The target is a phage protein.

Target sequence: MKLPEYISKAEVKRVCKELGIRDWSTLKDIHVTTKEATAILKAVNVKKMPVPIEVFKQGIEVELEHGIRFEDANVTNNHPVLTGKIVLAHLKETMDYYERLEVAEIEGDLLKAVLAKNLKKVEEKYKKLVRAENILNKAIAAQIK

Starting binder sequence: GARRAKRRLLRAARRVDPRFGEFFRPYFDAVGPSMSDEELERKLERLLRILERALEIRAARSR

This is the structural model for those sequences.
């Protein structure tokens, strides 16, 4: 099946101009400024869910990385509002979504390193896993209160 | 508890690769000043699950 391009670069340019942020149709890296994340969050968070800006910014950067890494599946074409809506949907499910995702991804990486018997990678990934688990545990604790 | 998790982890590690038995030993202790025995147990059990998954995959590939 041949699918159309659902989100054009022209649409991405249009919305970036409307938001007052740099042009994401030519985005070369995943770094997102706090000002950009704030503008996007304001545009998508119509129900005013309390969202820490650094959590939202992290989510945007994760989604952009996945889009760059998997270009054939990048259905939003890096559209800032659509990307922000995806992030917000995940955070509506659970505020610790991206901390949980990080742990899950590192677990997969560690499994691959173990299967490859790559001791250097196993050490690297286990250290990252411990740090990611600590961050997640803090995020969970913050939600229980 | 954590002592049981450490024993299971060591056994699983050695089954994956003889080098892993000694490789993981430095990671059996708590990391950071406030890590409880319960937190250590959870971390070791997560690592154990990954090692057991590796053994399952290896066994499946051998069949």
């Amino acid at each position: 099946m041949k699918l159309p391009e659902y989100i054009s670069k022209a649409e991405v340019k249009r919305v970036c101009k409307e938001l007052g942020i740099r042009d994401w149709s030519t985005l070369k890296d995943i770094h997102v400024t706090t000002k950009e994340a704030t503008a996007i969050l304001k545009a998508v968070n119509v129900k005013k869910m309390p969202v820490p800006i650094e959590v939202f910014k992290q989510g945007i950067e994760v989604e952009l990385e996945h889009g760059i890494r998997f270009e054939d599946a990048n259905v939003t074409n890096n559209h800032p509002v659509l990307t922000g809506k995806i992030v917000l949907a995940h955070l509506k499910e659970t505020m610790d979504y991206y901390e949980r995702l990080e742990v899950a991804e590192i677990e997969g990486d560690l499994l691959k390193a173990v299967l490859a018997k790559n001791l250097k990678k196993v050490e690297e990934k286990y250290k990252k896993l411990v740090r990611a688990e600590n961050i997640l545990n803090k995020a969970i604790a913050a939600q229980i209160k | 508890g954590a002592r049981r998790a450490k024993r299971r982890l060591l056994r699983a590690a050695r089954r994956v690769d003889p080098r892993f038995g000694e490789f993981f030993r430095p990671y059996f202790d708590a990391v950071g000043p406030s890590m409880s025995d319960e937190e250590l147990e959870r971390k070791l059990e997560r690592l154990l699950r990954i090692l057991e998954r590796a053994l399952e995959i290896r066994a499946a590939r051998s069949r």

All structures and outcomes described here are computed predictions for the binding interface, and none has been measured.

## Step 1: Leu51 to Thr

With binder Leu51 swapped to Thr, the interface is predicted to bind far worse. Leu51, on helix 3, rests against target Val114, whereas the variant cannot be placed reliably on the target. Thr is shorter, polar and less suited to a helix, so it probably fills this hydrophobic spot poorly. The starting design remains the current lead.

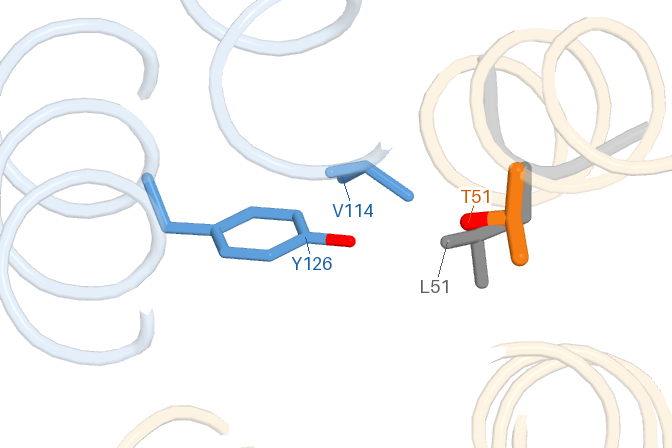
Binder Leu51 to Thr, with the old side chain in gray, the new one in orange, and target Val114 and Tyr126 in blue. In every panel, a dashed line is a polar contact in that particular model; only those that persist from model to model count as bonds in the text.

## Step 2: Arg19 to Ala

The predicted outcome of Arg19 to Ala, on binder helix 2, is a loss of binding. Arg19 lies against target Leu119, while Ala makes no lasting contact. Binder Phe20 picks up target Lys117, but this apparently does not replace the coverage given by the long Arg side chain. Arg19 stays.

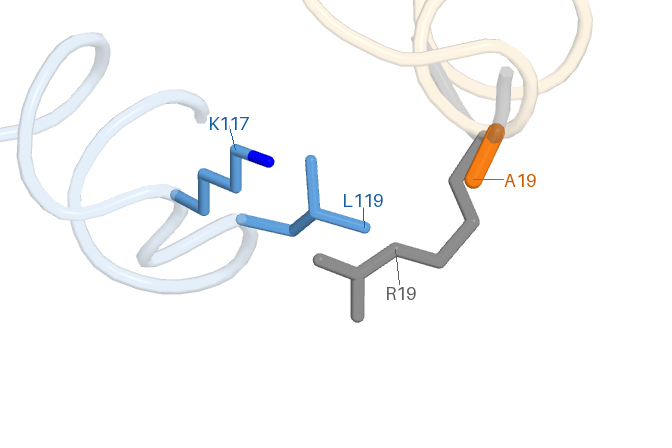
Binder Arg19 to Ala, beside target Lys117 and Leu119.

## Step 3: Leu47 to Met

In the modelled complex, Leu47 to Met on binder helix 3 is roughly affinity-neutral. Met keeps the contact that Leu makes with target Tyr126 and also reaches target Leu110. Both side chains are hydrophobic and similar in size, which may be why either serves. The added contact brings no clear benefit, and the current lead keeps Leu.

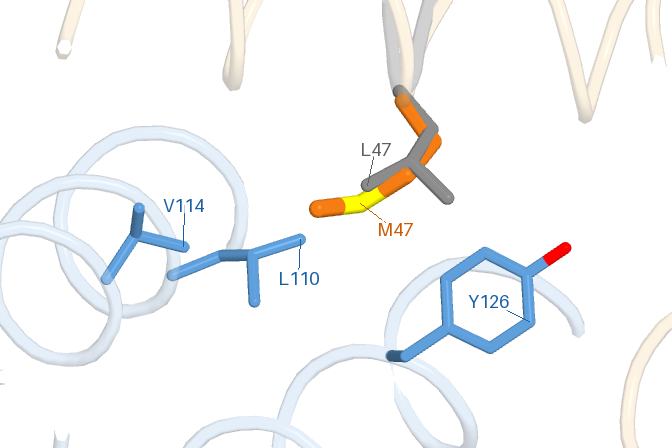
Binder Leu47 to Met, with target Leu110, Val114 and Tyr126.

## Step 4: Positions 20, 30, 37 and 58

Together, Phe20 to Ile, Ala30 to Arg, Asp37 to Glu and Arg58 to Leu are predicted to make the binder bind better. On helix 2, Ile20 touches target Val114 and Leu119 as Phe did. On helix 3, Arg58 sits near the similarly positive target Lys117, whereas Leu58 settles against target Leu115. Binder positions 30 and 37 make no consistent contact before or after.

Elsewhere, binder Phe24 gains target Tyr126, while binder Asp17 loses its salt bridge to target Lys117, binder Phe23 leaves target Leu119, and binder Tyr27 loses its hydrogen bond to target Glu123. Trading repulsion for hydrophobic contact at position 58 is a plausible explanation, but no swap is tested alone. All four enter the current lead.

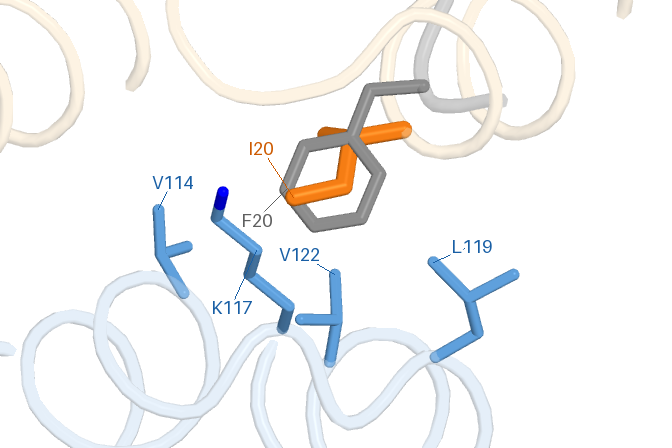
Binder Phe20 to Ile, with target Val114, Lys117, Leu119 and Val122.

## Step 5: Positions 16, 50, 57 and 61

For the binder combining Val16 to Tyr, Ile50 to Val, Ile57 to Leu and Arg61 to Tyr, predicted binding is far worse. In the current lead, Val16 on helix 1 meets target Val114. On helix 3, Ile50 covers target Glu107, Leu110 and Leu111, Ile57 covers target Leu111 and Leu115, and Arg61 grazes target Leu115. The variant has no dependable bound arrangement. Added bulk at 16 or lost bulk at 50 could spoil the fit, but the effects cannot be separated, and none of the swaps is kept.

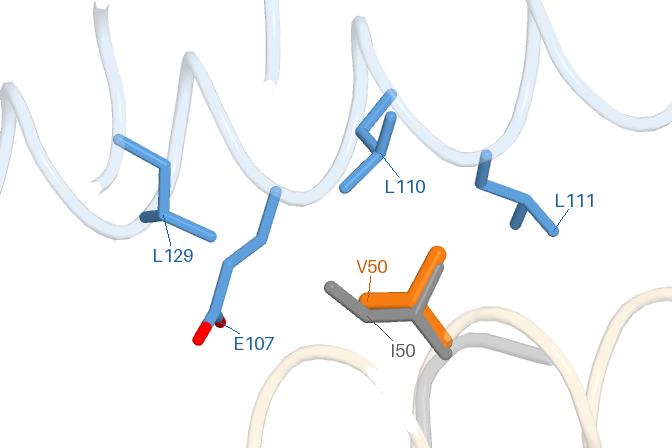
Binder Ile50 to Val, with target Glu107, Leu110, Leu111 and Leu129.

## Step 6: Positions 19, 20, 47 and 58

The computed outcome of binder Arg19 to Tyr, Ile20 to Leu, Leu47 to Gln and Leu58 to Ala is a large loss of binding. Between them, the original residues cover target Val114, Leu115, Leu119 and Tyr126, and without them the binder's placement becomes uncertain. Polar Gln and small Ala may weaken the hydrophobic face, although no single swap can be blamed. The current lead is unchanged.

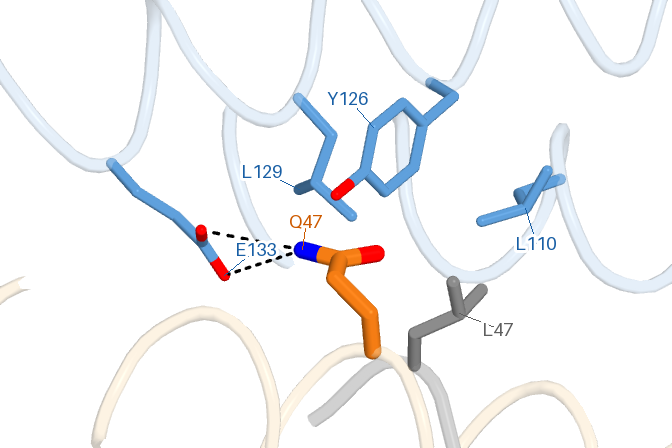
Binder Leu47 to Gln, with target Leu110, Tyr126, Leu129 and Glu133.

## Step 7: Ala54 to Met

Ala54 to Met, on binder helix 3, is predicted to reduce affinity sharply. Ala only brushes target Leu111, Val114 and Leu115, and the Met variant yields no trustworthy complex. Light contact need not mean spare room: the helices probably approach too closely here for a long side chain. Ala54 stays.

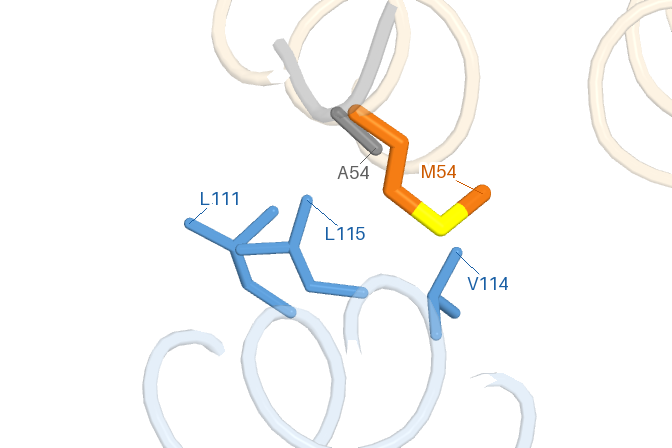
Binder Ala54 to Met, overlaid on the earlier design's pose, with target Leu111, Val114 and Leu115.

## Step 8: Phe28 to His

Phe28 to His, on helix 2, is expected to make the binder bind better. Phe has no persistent contact with the target, while His both leans on target Tyr126 and hydrogen-bonds to it. A ring bearing polar nitrogens seems well matched to a tyrosine, which offers an aromatic surface and a hydroxyl. His28 joins the current lead.

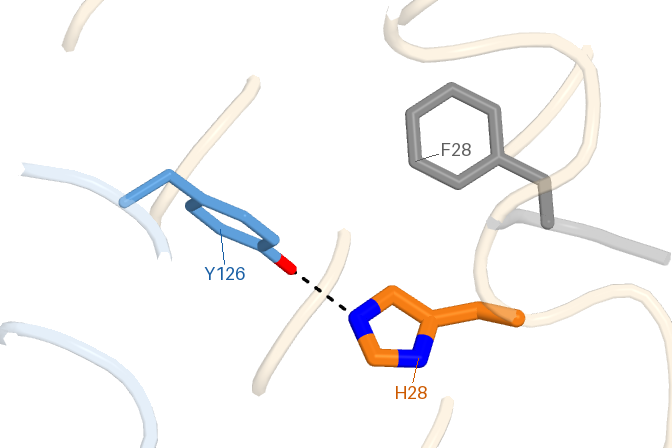
Binder Phe28 to His, beside target Tyr126.

## Step 9: Val16 to Ile

With Val16 swapped to Ile on binder helix 1, the modelled interface binds about the same. Either residue touches target Val114, and the extra carbon of Ile finds no new partner. A small branched hydrophobic side chain appears sufficient, and Val16 is retained.

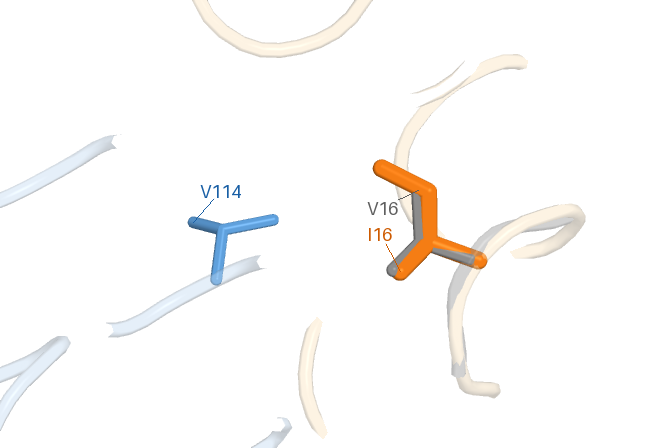
Binder Val16 to Ile, beside target Val114.

## Step 10: Arg53 to Tyr

The predicted outcome of Arg53 to Tyr, on binder helix 3, is a loss of binding. Both residues lie against target Leu111, so the contacts do not explain the difference. The flexible Arg chain may adapt to this surface better than a rigid ring. The current lead keeps Arg53.

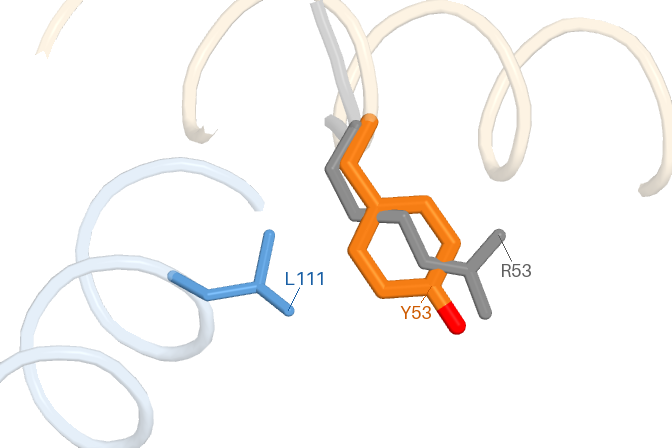
Binder Arg53 to Tyr, beside target Leu111.

## Step 11: Arg46 to Ile

In the computed complex, Arg46 to Ile on binder helix 3 greatly reduces affinity. Arg forms salt bridges with target Glu107 and Glu133 and lies along target Leu129. Ile scarcely reaches these residues, and binder Lys43 also loses its salt bridge to target Glu133. This acidic patch appears to need length and positive charge, and Ile supplies neither. Arg46 stays.

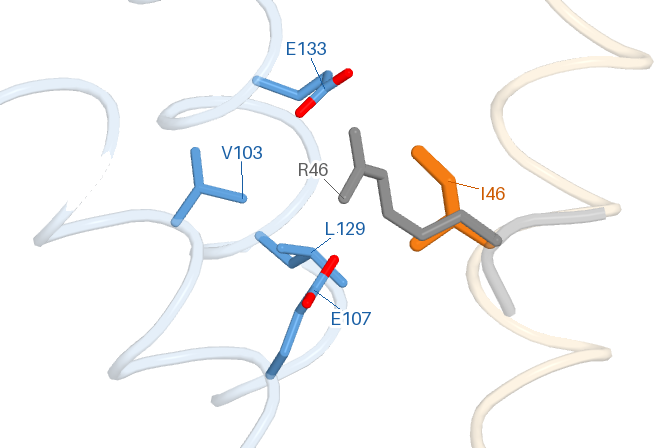
Binder Arg46 to Ile, with target Val103, Glu107, Leu129 and Glu133.

## Step 12: Positions 23, 24, 27 and 57

Phe23 to Ile, Phe24 to Val, Tyr27 to Arg and Ile57 to Thr are together predicted to make the binder bind far worse. On helix 2, Ile23 keeps target Val122 and Glu123 and adds Leu119, while binder Val24 holds target Tyr126 but loses Val122. Binder Arg27 still touches target Tyr126 but brings its positive charge against target Lys127. On helix 3, Thr57 keeps target Leu115 and loses Leu111, and elsewhere binder Val16 leaves target Val114.

Reduced hydrophobic coverage and charge repulsion are both plausible causes, though their shares are unknown. The set is dropped.

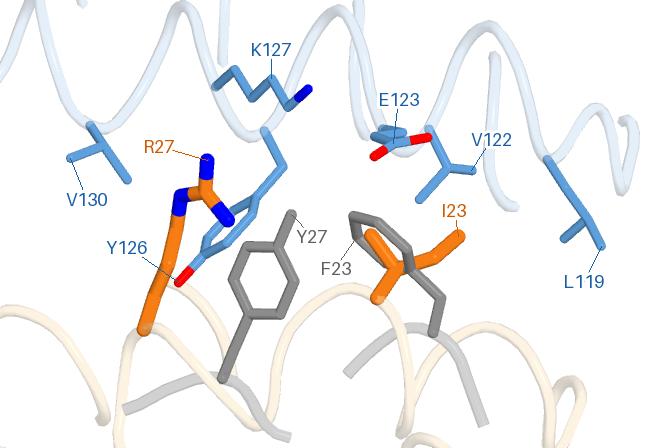
Binder Phe23 to Ile and Tyr27 to Arg, with target Leu119, Val122, Glu123, Tyr126, Lys127 and Val130.

## Step 13: Pro26 to Ser

For the Pro26 to Ser variant, on binder helix 2, the interface is predicted to bind better. Neither residue holds a contact with the target, but their neighbours shift. Binder Ile20 moves from target Val114 to Val122, binder Phe23 moves from target Val122 to Tyr126, and binder Tyr27 gains target Lys127. Binder Asp17 leaves target Lys117.

Proline interrupts a helix's backbone hydrogen bonding, so its removal may let helix 2 settle differently against the target. Ser26 is carried into the current lead.

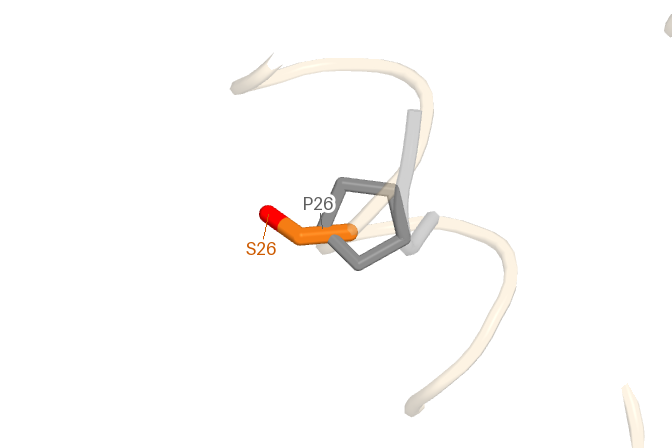
Binder Pro26 to Ser, with no target residue near enough to be drawn.

## Step 14: Phe24 to Pro

The computed outcome of Phe24 to Pro, on binder helix 2, is a large loss of binding. Phe sits against target Val122 and Tyr126, while the variant finds no convincing position on the target. Pro removes the aromatic surface and probably distorts the helix too, and either effect could matter. Phe24 stays.

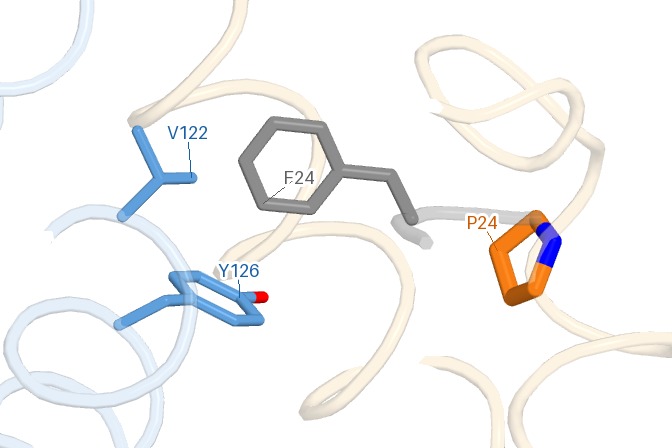
Binder Phe24 to Pro, overlaid on the earlier design's pose, with target Val122 and Tyr126.

## Step 15: Leu58 to Tyr

Leu58 to Tyr, on binder helix 3, is modelled as roughly affinity-neutral. Tyr keeps the contact with target Leu115, reaches target Lys117 and hydrogen-bonds to the backbone of target Val114 and Leu115. Meanwhile, binder Ile57 loses target Leu111, which may offset those gains. The current lead keeps Leu58.

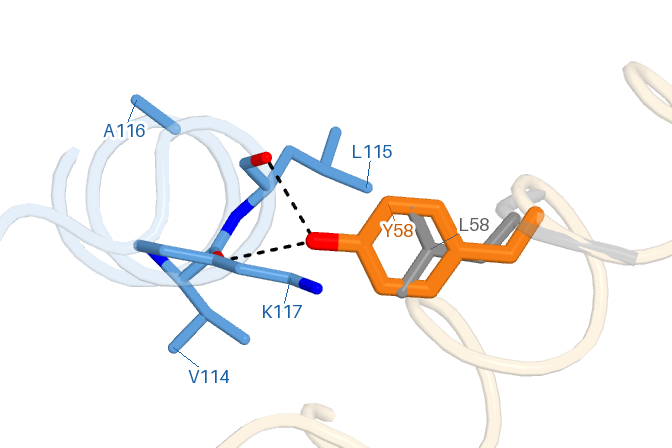
Binder Leu58 to Tyr, with target Val114, Leu115, Ala116 and Lys117.

## Step 16: Phe23 to Gln

Phe23 to Gln, on binder helix 2, makes no real difference to predicted binding. Phe lies against target Glu123, Tyr126 and Lys127, whereas Gln turns to target Leu119 and hydrogen-bonds to its backbone. Binder Asp17 regains target Lys117 and binder Ile20 picks up target Val114 and Leu119, but binder Arg19 loses a hydrogen bond to the backbone of target Lys117. The exchange seems about even, and Phe23 remains.

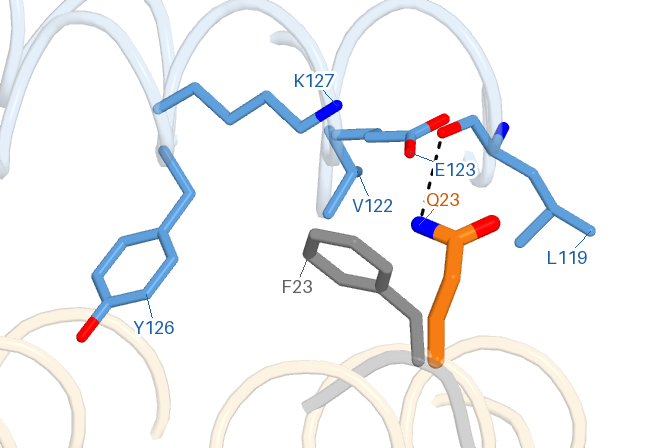
Binder Phe23 to Gln, with target Leu119, Val122, Glu123, Tyr126 and Lys127.

## Step 17: Phe23 to His

With binder Phe23 swapped to His, the interface is predicted to bind much as before. His keeps target Glu123 and trades target Tyr126 and Lys127 for Leu119. Binder Ile20 regains target Val114, while binder Tyr27 loses target Lys127. As with Gln, alternative contacts appear to compensate, suggesting a tolerant position. The swap is not carried forward.

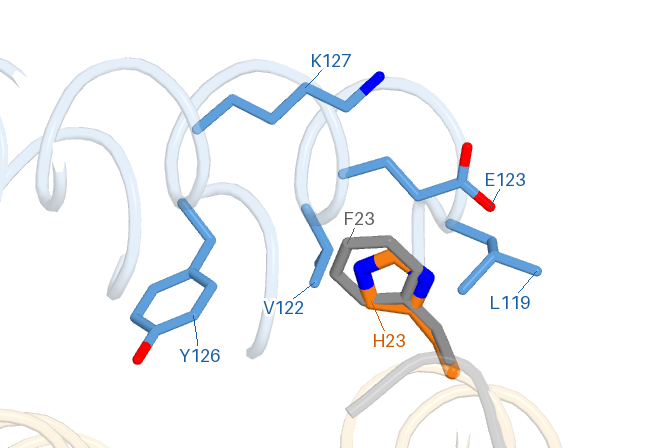
Binder Phe23 to His, with target Leu119, Val122, Glu123, Tyr126 and Lys127.

## The resulting design

The best design overall is the lead from step 13, which is predicted to bind far better than the start and has a confidently modelled interface. It carries Phe20 to Ile, Pro26 to Ser, Phe28 to His, Ala30 to Arg, Asp37 to Glu and Arg58 to Leu.

Final binder sequence: GARRAKRRLLRAARRVDPRIGEFFRSYHDRVGPSMSEEELERKLERLLRILERALEILAARSR

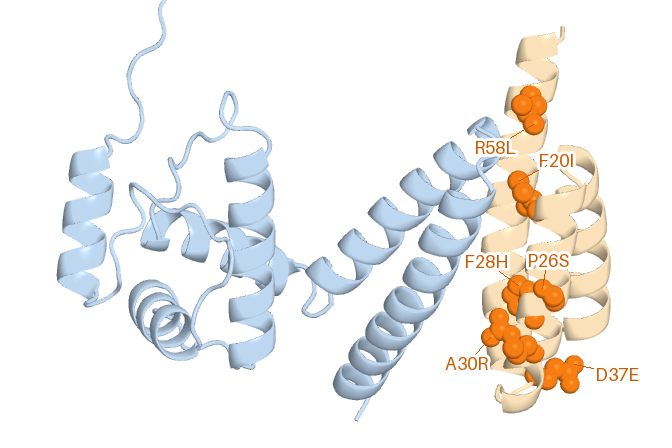
The whole final complex, with the target in pale blue, the binder in pale orange and the side chains that differ from the start as orange spheres.

## What this target wants

The predictions favor a hydrophobic face on binder helix 3, where Ile50, Leu51, Ile57 and Leu58 cover target Leu110, Leu111, Val114 and Leu115. Alongside them, binder position 54 does better small, position 53 prefers Arg to Tyr, and position 47 accepts Leu or Met. The acidic patch of target Glu107 and Glu133 favors long positive side chains, with the clearest evidence for binder Arg46. Binder Arg42 and Lys43 also pair with target Glu133.

On binder helix 2, the predictions favor rings at Phe24, Tyr27 and His28 around target Tyr126, with His adding a hydrogen bond. Binder Arg19 supplies the reach to target Lys117 and Leu119, and binder Ile20 covers target Val122. There is some freedom at binder positions 16 (Val or Ile), 23 (Phe, Gln or His) and 58 (Leu or Tyr).

Within the binder, the predictions argue against proline at 24 or 26, bulk at 54, a small polar residue at 51, and shorter uncharged replacements for Arg19 or Arg46. Positive side chains close to the charges of target Lys117 or Lys127 also look unfavorable, although that evidence comes only from combined swaps.